Biochemist: The target is a nuclear transport factor 2 family protein from Actinomycetes.

Target sequence: MLAFRSTEVAAILDTTPTAVDSALRRARSRLAQAGPVETDLAEPDELVQRRLLDDYVTAFTSADHAALVALLRADVEMEMPPTPTWFTGRDAVLGFLTARILNPGQWRMTPVRANGQPAFVVYKRAAEHRYEAYGIHVLTLIGSKVARITAFNDPSLVPAFGFAVAVET

Starting minibinder: RRRRRRRRDDDDDDVAAIISFVKRFLRRQFKDAGGVDDDDAIDFIILVIVAILNGRPHDWLVALSAVWRAFFRR

Structural biologist: All structures and binding effects here are predictions from modelled interfaces, not measurements.

Biochemist: Consider the first trial, F25M/N54D/L64M. Binder F25 rests against target P81, P82 and F152, N54 against target L2, and L64 against target F152. Does it raise, lower or preserve binding?

Structural biologist: Lowers it, by prediction, and no reliable pose emerges. Flexible methionines may fit around target F152 less well, but no swap is tested alone. The start remains the working design.

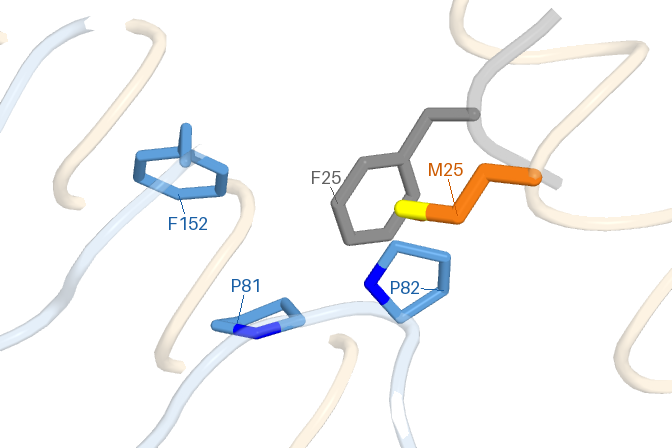
F25M by target P81, P82 and F152, with the old side chain gray, the new one orange and target residues blue. The close-ups each come from a single predicted structure, whose polar contacts are dashed; the text follows the consensus of the predictions, so the two can differ.

Biochemist: W68, in the binder's third helix, lies against target E79, P81 and P82. Does the W68H variant lose affinity?

Structural biologist: Yes, predicted affinity is lost, and the binder cannot be placed with confidence. Prolines stack well against broad aromatic faces, and histidine probably offers too little surface.

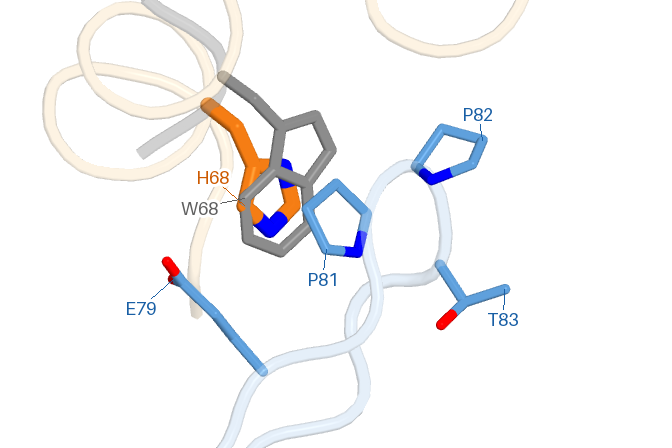
W68H by target E79, P81, P82 and T83.

Biochemist: In the binder's second helix, F44 touches target R30 and I46 touches target L13; A66, in the third, has no steady partner. Any binding benefit from F44Y/I46A/A66R?

Structural biologist: Yes, a large predicted benefit, and this becomes the working design. Y44 meets target A27 and R30, A46 meets target L24, and R66 reaches target E38. Binder F71 adds target L31 and A34, though binder R24 loses its bonds to target D154 and S156. A smaller residue at 46 may let the helices settle closer, but the swaps share the credit.

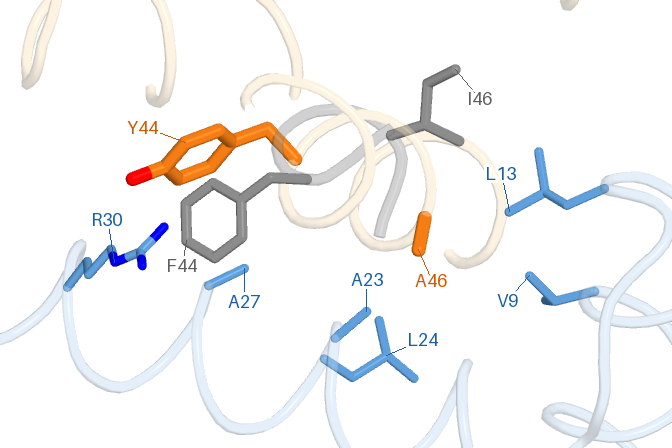
I46A and F44Y by target V9, L13, A23, L24, A27 and R30.

Biochemist: Binder I19 touches target I12, F21 touches target D154 and L157, and H58 touches target F161. State how I19E/F21V/H58I alters the interaction.

Structural biologist: The predicted interaction is greatly diminished, with no trustworthy pose. Putting a charge against a hydrophobic residue and removing aromatic rings could each be costly.

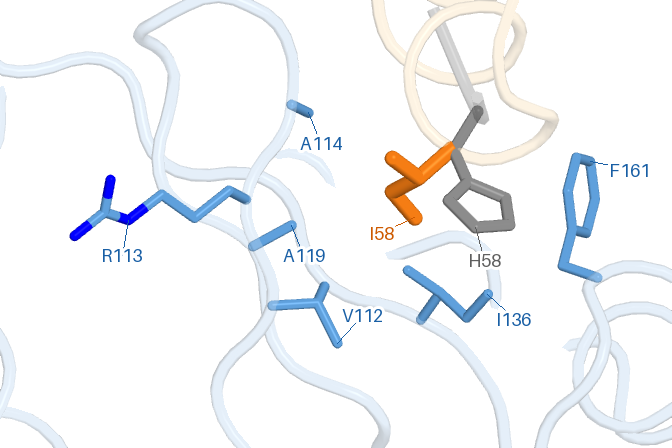
H58I by target V112, R113, A114, A119, I136 and F161.

Biochemist: L53, in a binder loop, contacts target E8 and I12. I'd welcome your opinion on whether L53H pushes affinity up or down.

Structural biologist: Up, in the prediction, so L53H joins the working design. H53 has no steady partner, while binder R56 gains target Q117. Perhaps releasing the leucine contact lets the loop sit better.

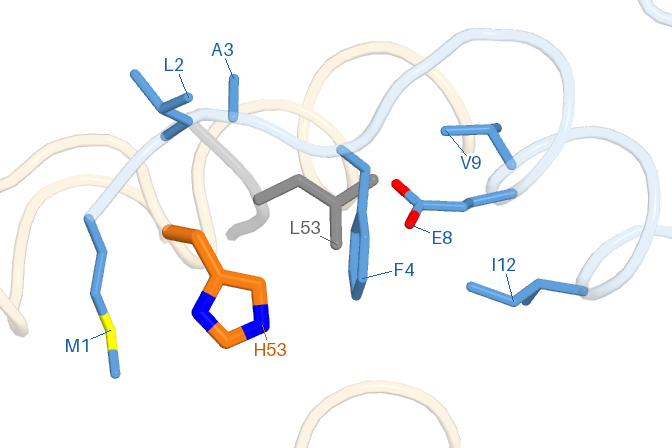
L53H by target M1, L2, A3, F4, E8, V9 and I12.

Biochemist: Consider V15R/H58L/F72M. Binder H58 now lies along target Q117, P118 and A119; V15 and F72 have no lasting contacts. Does predicted binding rise, fall or hold?

Structural biologist: It falls sharply, and the pose shifts. L58 loses target P118, M72 finds target P84, and R15 stays unengaged. Binder D43 leaves target A23 and R26. Leucine may be a poor substitute for the flat ring, though the other swaps could be responsible.

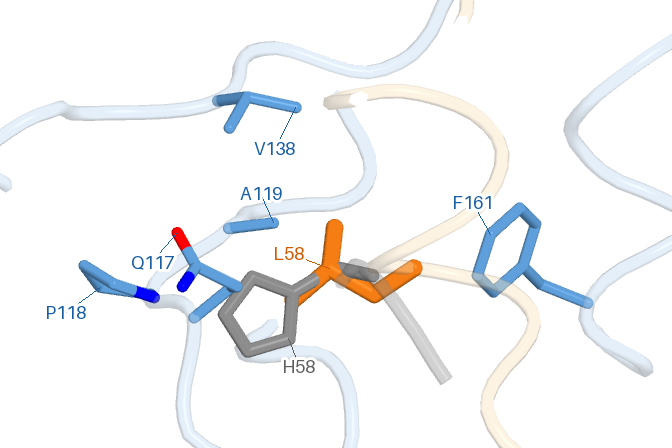
H58L by target Q117, P118, A119, V138 and F161.

Biochemist: Binder A17 grazes target A160, W68 covers target E79, P81 and P82, and F72 is free. Does A17I/W68Y/F72M lose affinity?

Structural biologist: Yes, much predicted affinity is lost. Y68 keeps those partners and hydrogen-bonds to the backbone of target T83, M72 meets target P84, and I17 only skims target S156 and A160. Binder S65 loses target F152 and F71 loses target R30, so the third helix may sit less well.

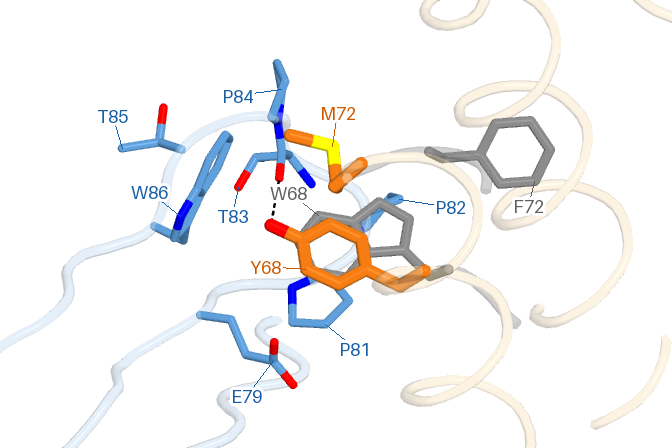
W68Y and F72M by target E79, P81, P82, T83, P84, T85 and W86.

Biochemist: Binder R28 has no stable partner, Q29 touches target P82, and V50 touches target L24. Any benefit from R28E/Q29A/V50Y?

Structural biologist: None; it's a large predicted liability. E28 reaches target P82 as A29 nearly lets go, and Y50 spans target L24 and R28. The binder's R56 and P57 lose target Q117, V112 and R113, possibly because the bulky tyrosine displaces that loop.

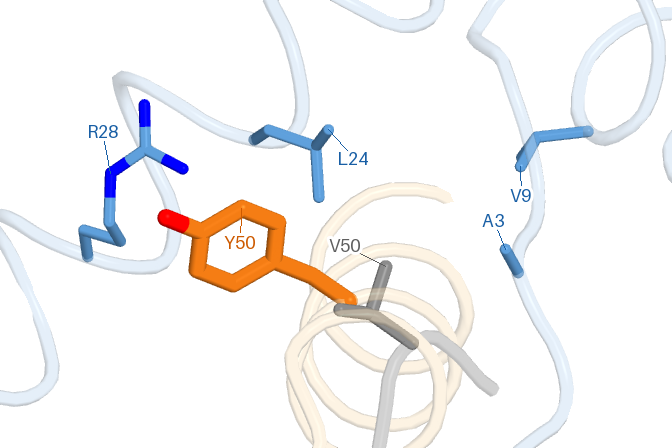
V50Y by target A3, V9, L24 and R28.

Biochemist: State how F72M alone alters the interaction, given that binder F72 makes no consistent target contact.

Structural biologist: It is greatly diminished in the model. M72 just brushes target P84 and W86, while binder Y44, L47 and R56 lose target A27, L24 and Q117, respectively. The phenylalanine may support the binder's own fold. This swap could account for the earlier setbacks that included it.

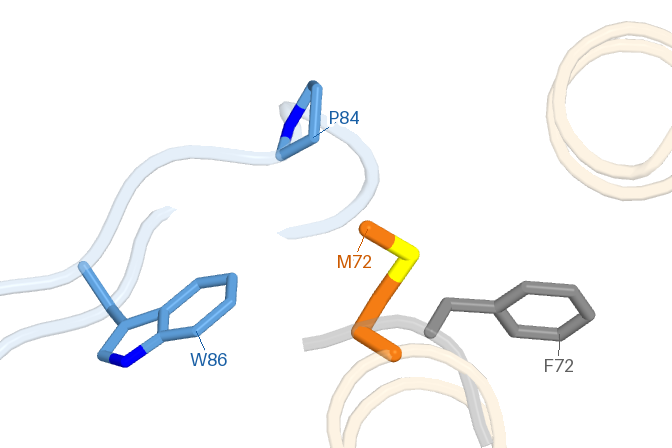
F72M by target P84 and W86.

Biochemist: Binder A16 and H53 lack steady partners, and W68 sits against target E79, P81 and P82. Would you say A16R/H53L/W68Y pushes affinity up or down?

Structural biologist: Far down, as computed. R16 finds no partner, L53 touches target E8 and bonds through its backbone to target R5, and Y68 again bonds to target T83. Binder R56 and P57 lose their hold, which fits the idea that leucine at 53 disfavors that loop's placement, without isolating it.

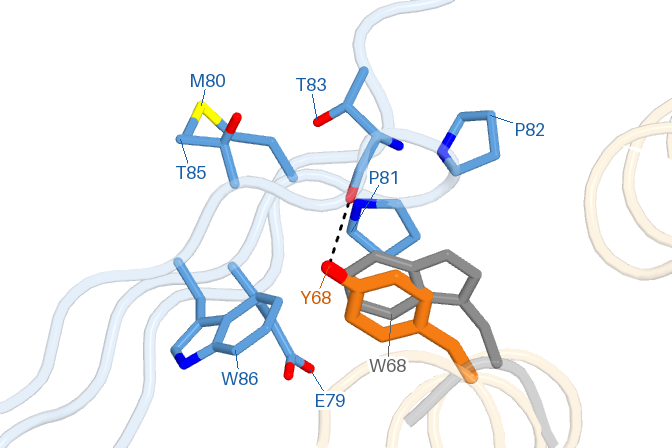
W68Y by target E79, M80, P81, P82, T83, T85 and W86.

Biochemist: Consider W68Y by itself, at that same patch of target E79, P81 and P82. Is binding raised, lowered or preserved?

Structural biologist: Lowered greatly, the prediction says. Y68 keeps those contacts and the hydrogen bond to target T83's backbone, but binder S65 loses target F152 and R56 loses target Q117. As with histidine, a smaller ring seems unable to replace tryptophan, even with an extra bond.

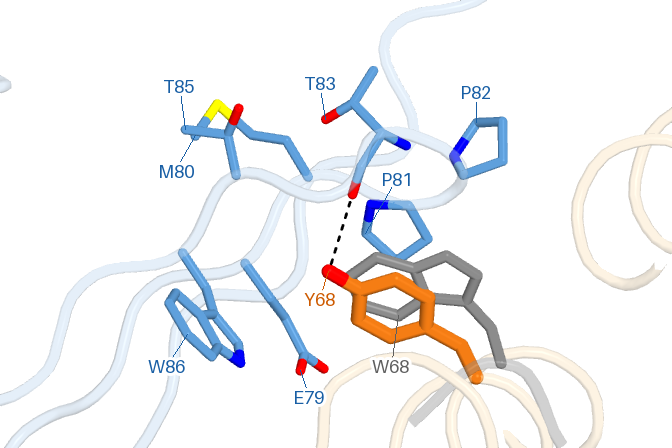
W68Y by target E79, M80, P81, P82, T83, T85 and W86.

Biochemist: Binder Y44 leans on target A27 and R30. Does the Y44H variant lose affinity?

Structural biologist: Yes, the predicted loss is large. H44 holds no steady contact, the pose moves, and binder D43 leaves target A23 and R26. Phenylalanine and tyrosine both reach target R30, so a larger, more hydrophobic ring probably helps anchor this helix.

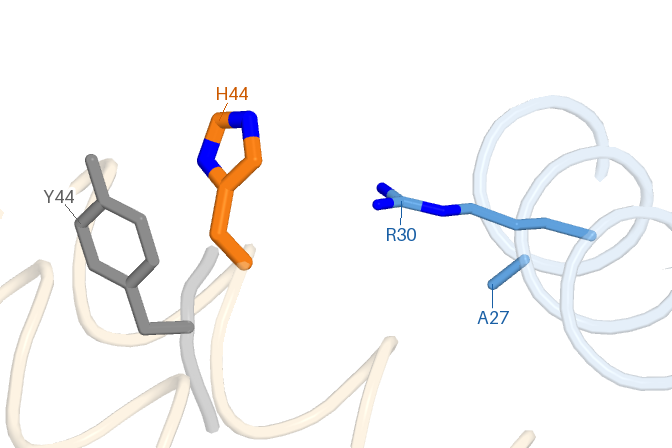
Y44H by target A27 and R30.

Biochemist: Binder W60 touches target L157 and F161, and W68 touches target E79, P81 and P82. Binder R69 forms a salt bridge with target E79, close to the like-charged target R148. Any benefit from W60L/W68V/R69W?

Structural biologist: None. It's a severe predicted liability, with no dependable pose. Stripping out broad rings along with a salt bridge probably removes too much support, although their separate costs are unknown.

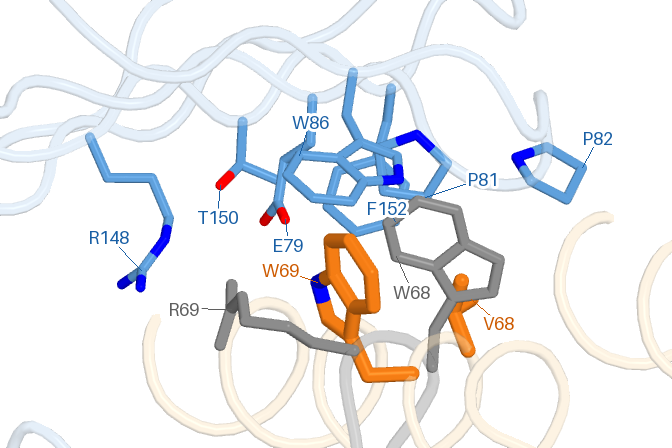
R69W and W68V, laid onto the earlier design's pose, by target E79, P81, P82, W86, R148, T150 and F152.

Biochemist: V15, in the binder's first helix, has no regular partner in the working design. State how V15R alters the interaction.

Structural biologist: The modelled interaction is much diminished. R15 also has no partner, while binder R56 loses target Q117 and P57 loses target V112. The contacts don't explain this distant effect.

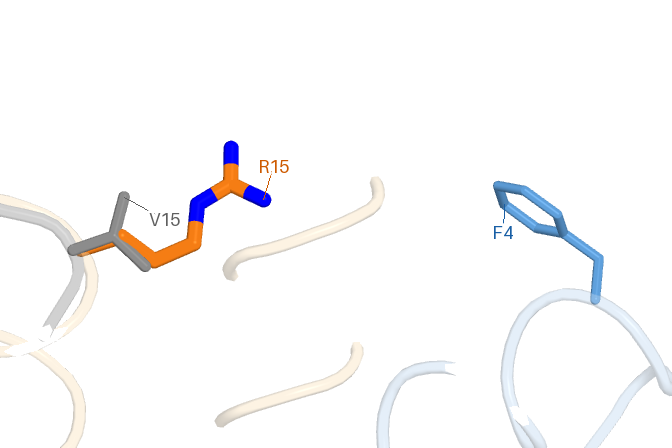
V15R by target F4.

Biochemist: Binder H58 lies along target Q117, P118 and A119. In your opinion, does H58G push affinity up or down?

Structural biologist: Down by a wide predicted margin. G58 loses those contacts, the pose shifts, and binder D43 loses its salt bridges to target R26 and R30. Glycine offers no side chain and tends to loosen helices, so it may unseat the third helix.

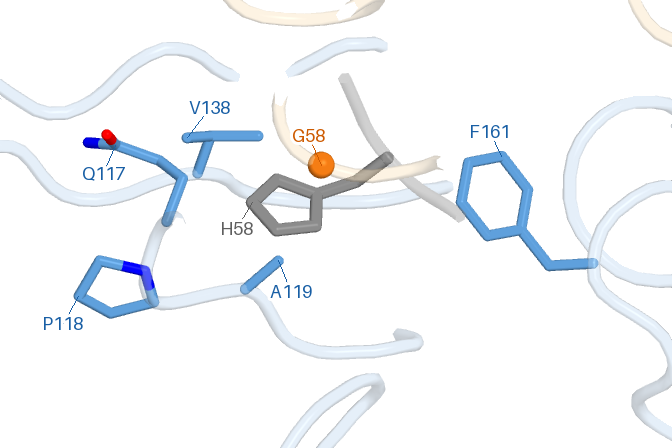
H58G by target Q117, P118, A119, V138 and F161.

Biochemist: Consider D14Q/V50S/W68Y. Binder D14 skims target P159, A160 and G162, V50 touches target L24, and W68 covers target E79, P81 and P82. What happens to binding?

Structural biologist: It is predicted to drop steeply. Q14 remains peripheral, S50 only grazes target V9, L24 and R28, and Y68 repeats its bond to target T83. Serine probably suits target L24 poorly, but W68Y alone is already costly.

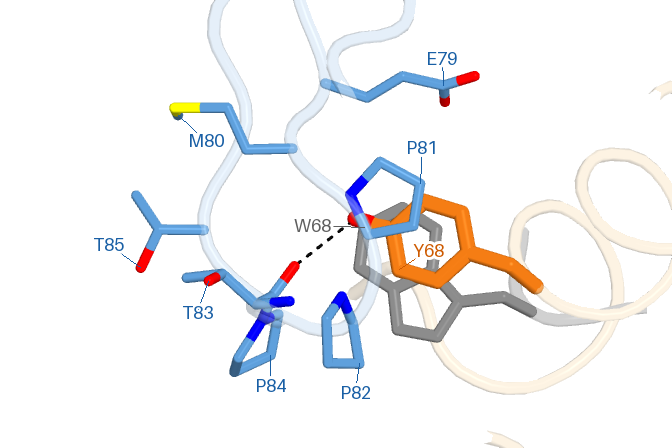
W68Y by target E79, M80, P81, P82, T83, P84 and T85.

Biochemist: Binder H53 is unengaged, H58 contacts target Q117, P118 and A119, and F71 contacts target R30, L31 and A34. Does H53L/H58G/F71V lose affinity?

Structural biologist: Yes, heavily, by prediction. L53 faintly touches target E8, V9 and I12, while G58 and V71 hold nothing steadily. Valine is probably too short to replace the ring, though H58G could suffice to explain the loss.

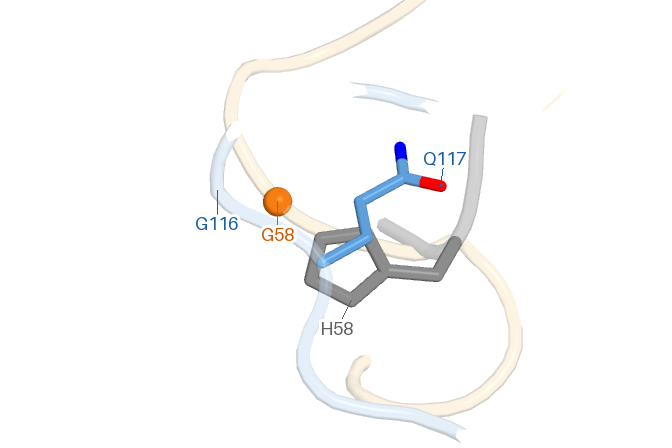
H58G by target G116 and Q117, with the old binder laid onto the new pose.

Biochemist: Binder F21 rests against target D154 and L157. Any binding benefit from F21Y?

Structural biologist: None; it's a major predicted liability. Y21 keeps both partners and binder R24 gains a hydrogen bond to target S156, but binder Y44, I49 and R56 lose target A27, I12 and Q117, respectively. Accommodating the hydroxyl may disturb the helices, though the local contacts don't show it.

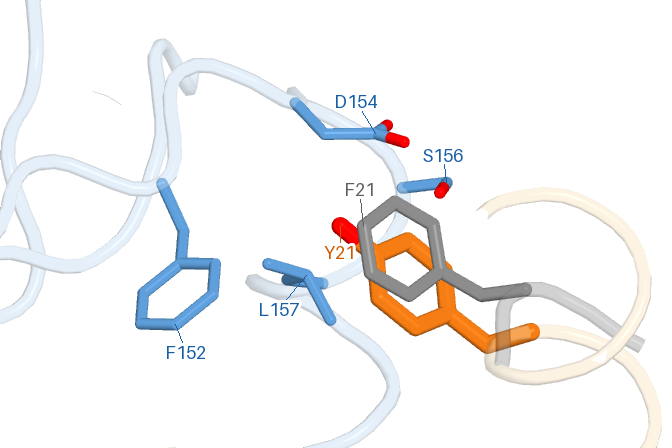
F21Y by target F152, D154, S156 and L157.

Biochemist: Which design comes out best overall?

Structural biologist: The one carrying F44Y/I46A/L53H/A66R. It is predicted to bind far better than the start, with a confidently modelled interface.

Final sequence: RRRRRRRRDDDDDDVAAIISFVKRFLRRQFKDAGGVDDDDAIDYIALVIVAIHNGRPHDWLVALSRVWRAFFRR

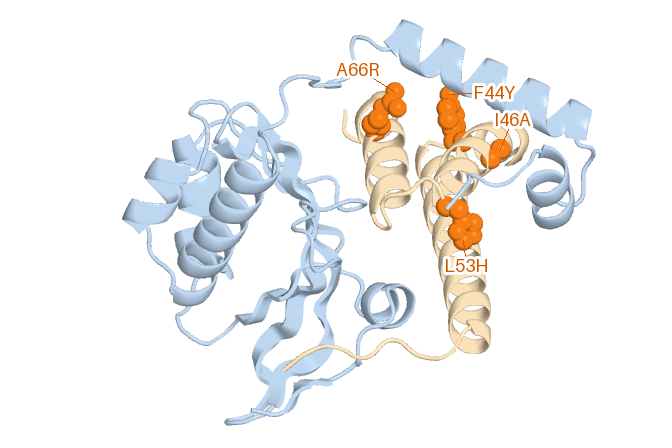
The final complex, with the target pale blue, the binder pale orange and side chains that differ from the start as orange spheres.

Biochemist: What does this target want from a binder?

Structural biologist: The predictions favor broad hydrophobic coverage. Binder F25 and W68 cover target P81 and P82, while F21, W60, L61 and L64 cover the patch around target F152, L157 and F161. Binder Y44, L47, V50 and F71 line the target helix from L24 to A34. Single swaps most directly support tryptophan at 68, phenylalanine at 21, tyrosine over histidine at 44, and histidine over glycine at 58, beside target Q117 to A119.

Complementary charges complete the modelled interface: binder D40 and D43 pair with target R30, D43 also with target R26, binder R24 with target D154, and binder R69 and R73 with target E79. The predictions also favor histidine over leucine at binder position 53, and A46 and R66 as part of their joint change with Y44.

They disfavor shrinking the aromatic anchors, adding a hydroxyl at 21, or trading tryptophan at 68 for a hydrogen bond. Even V15R and F72M, at binder positions without steady target contacts, carry large predicted costs, so an apparently idle residue is not necessarily free to change.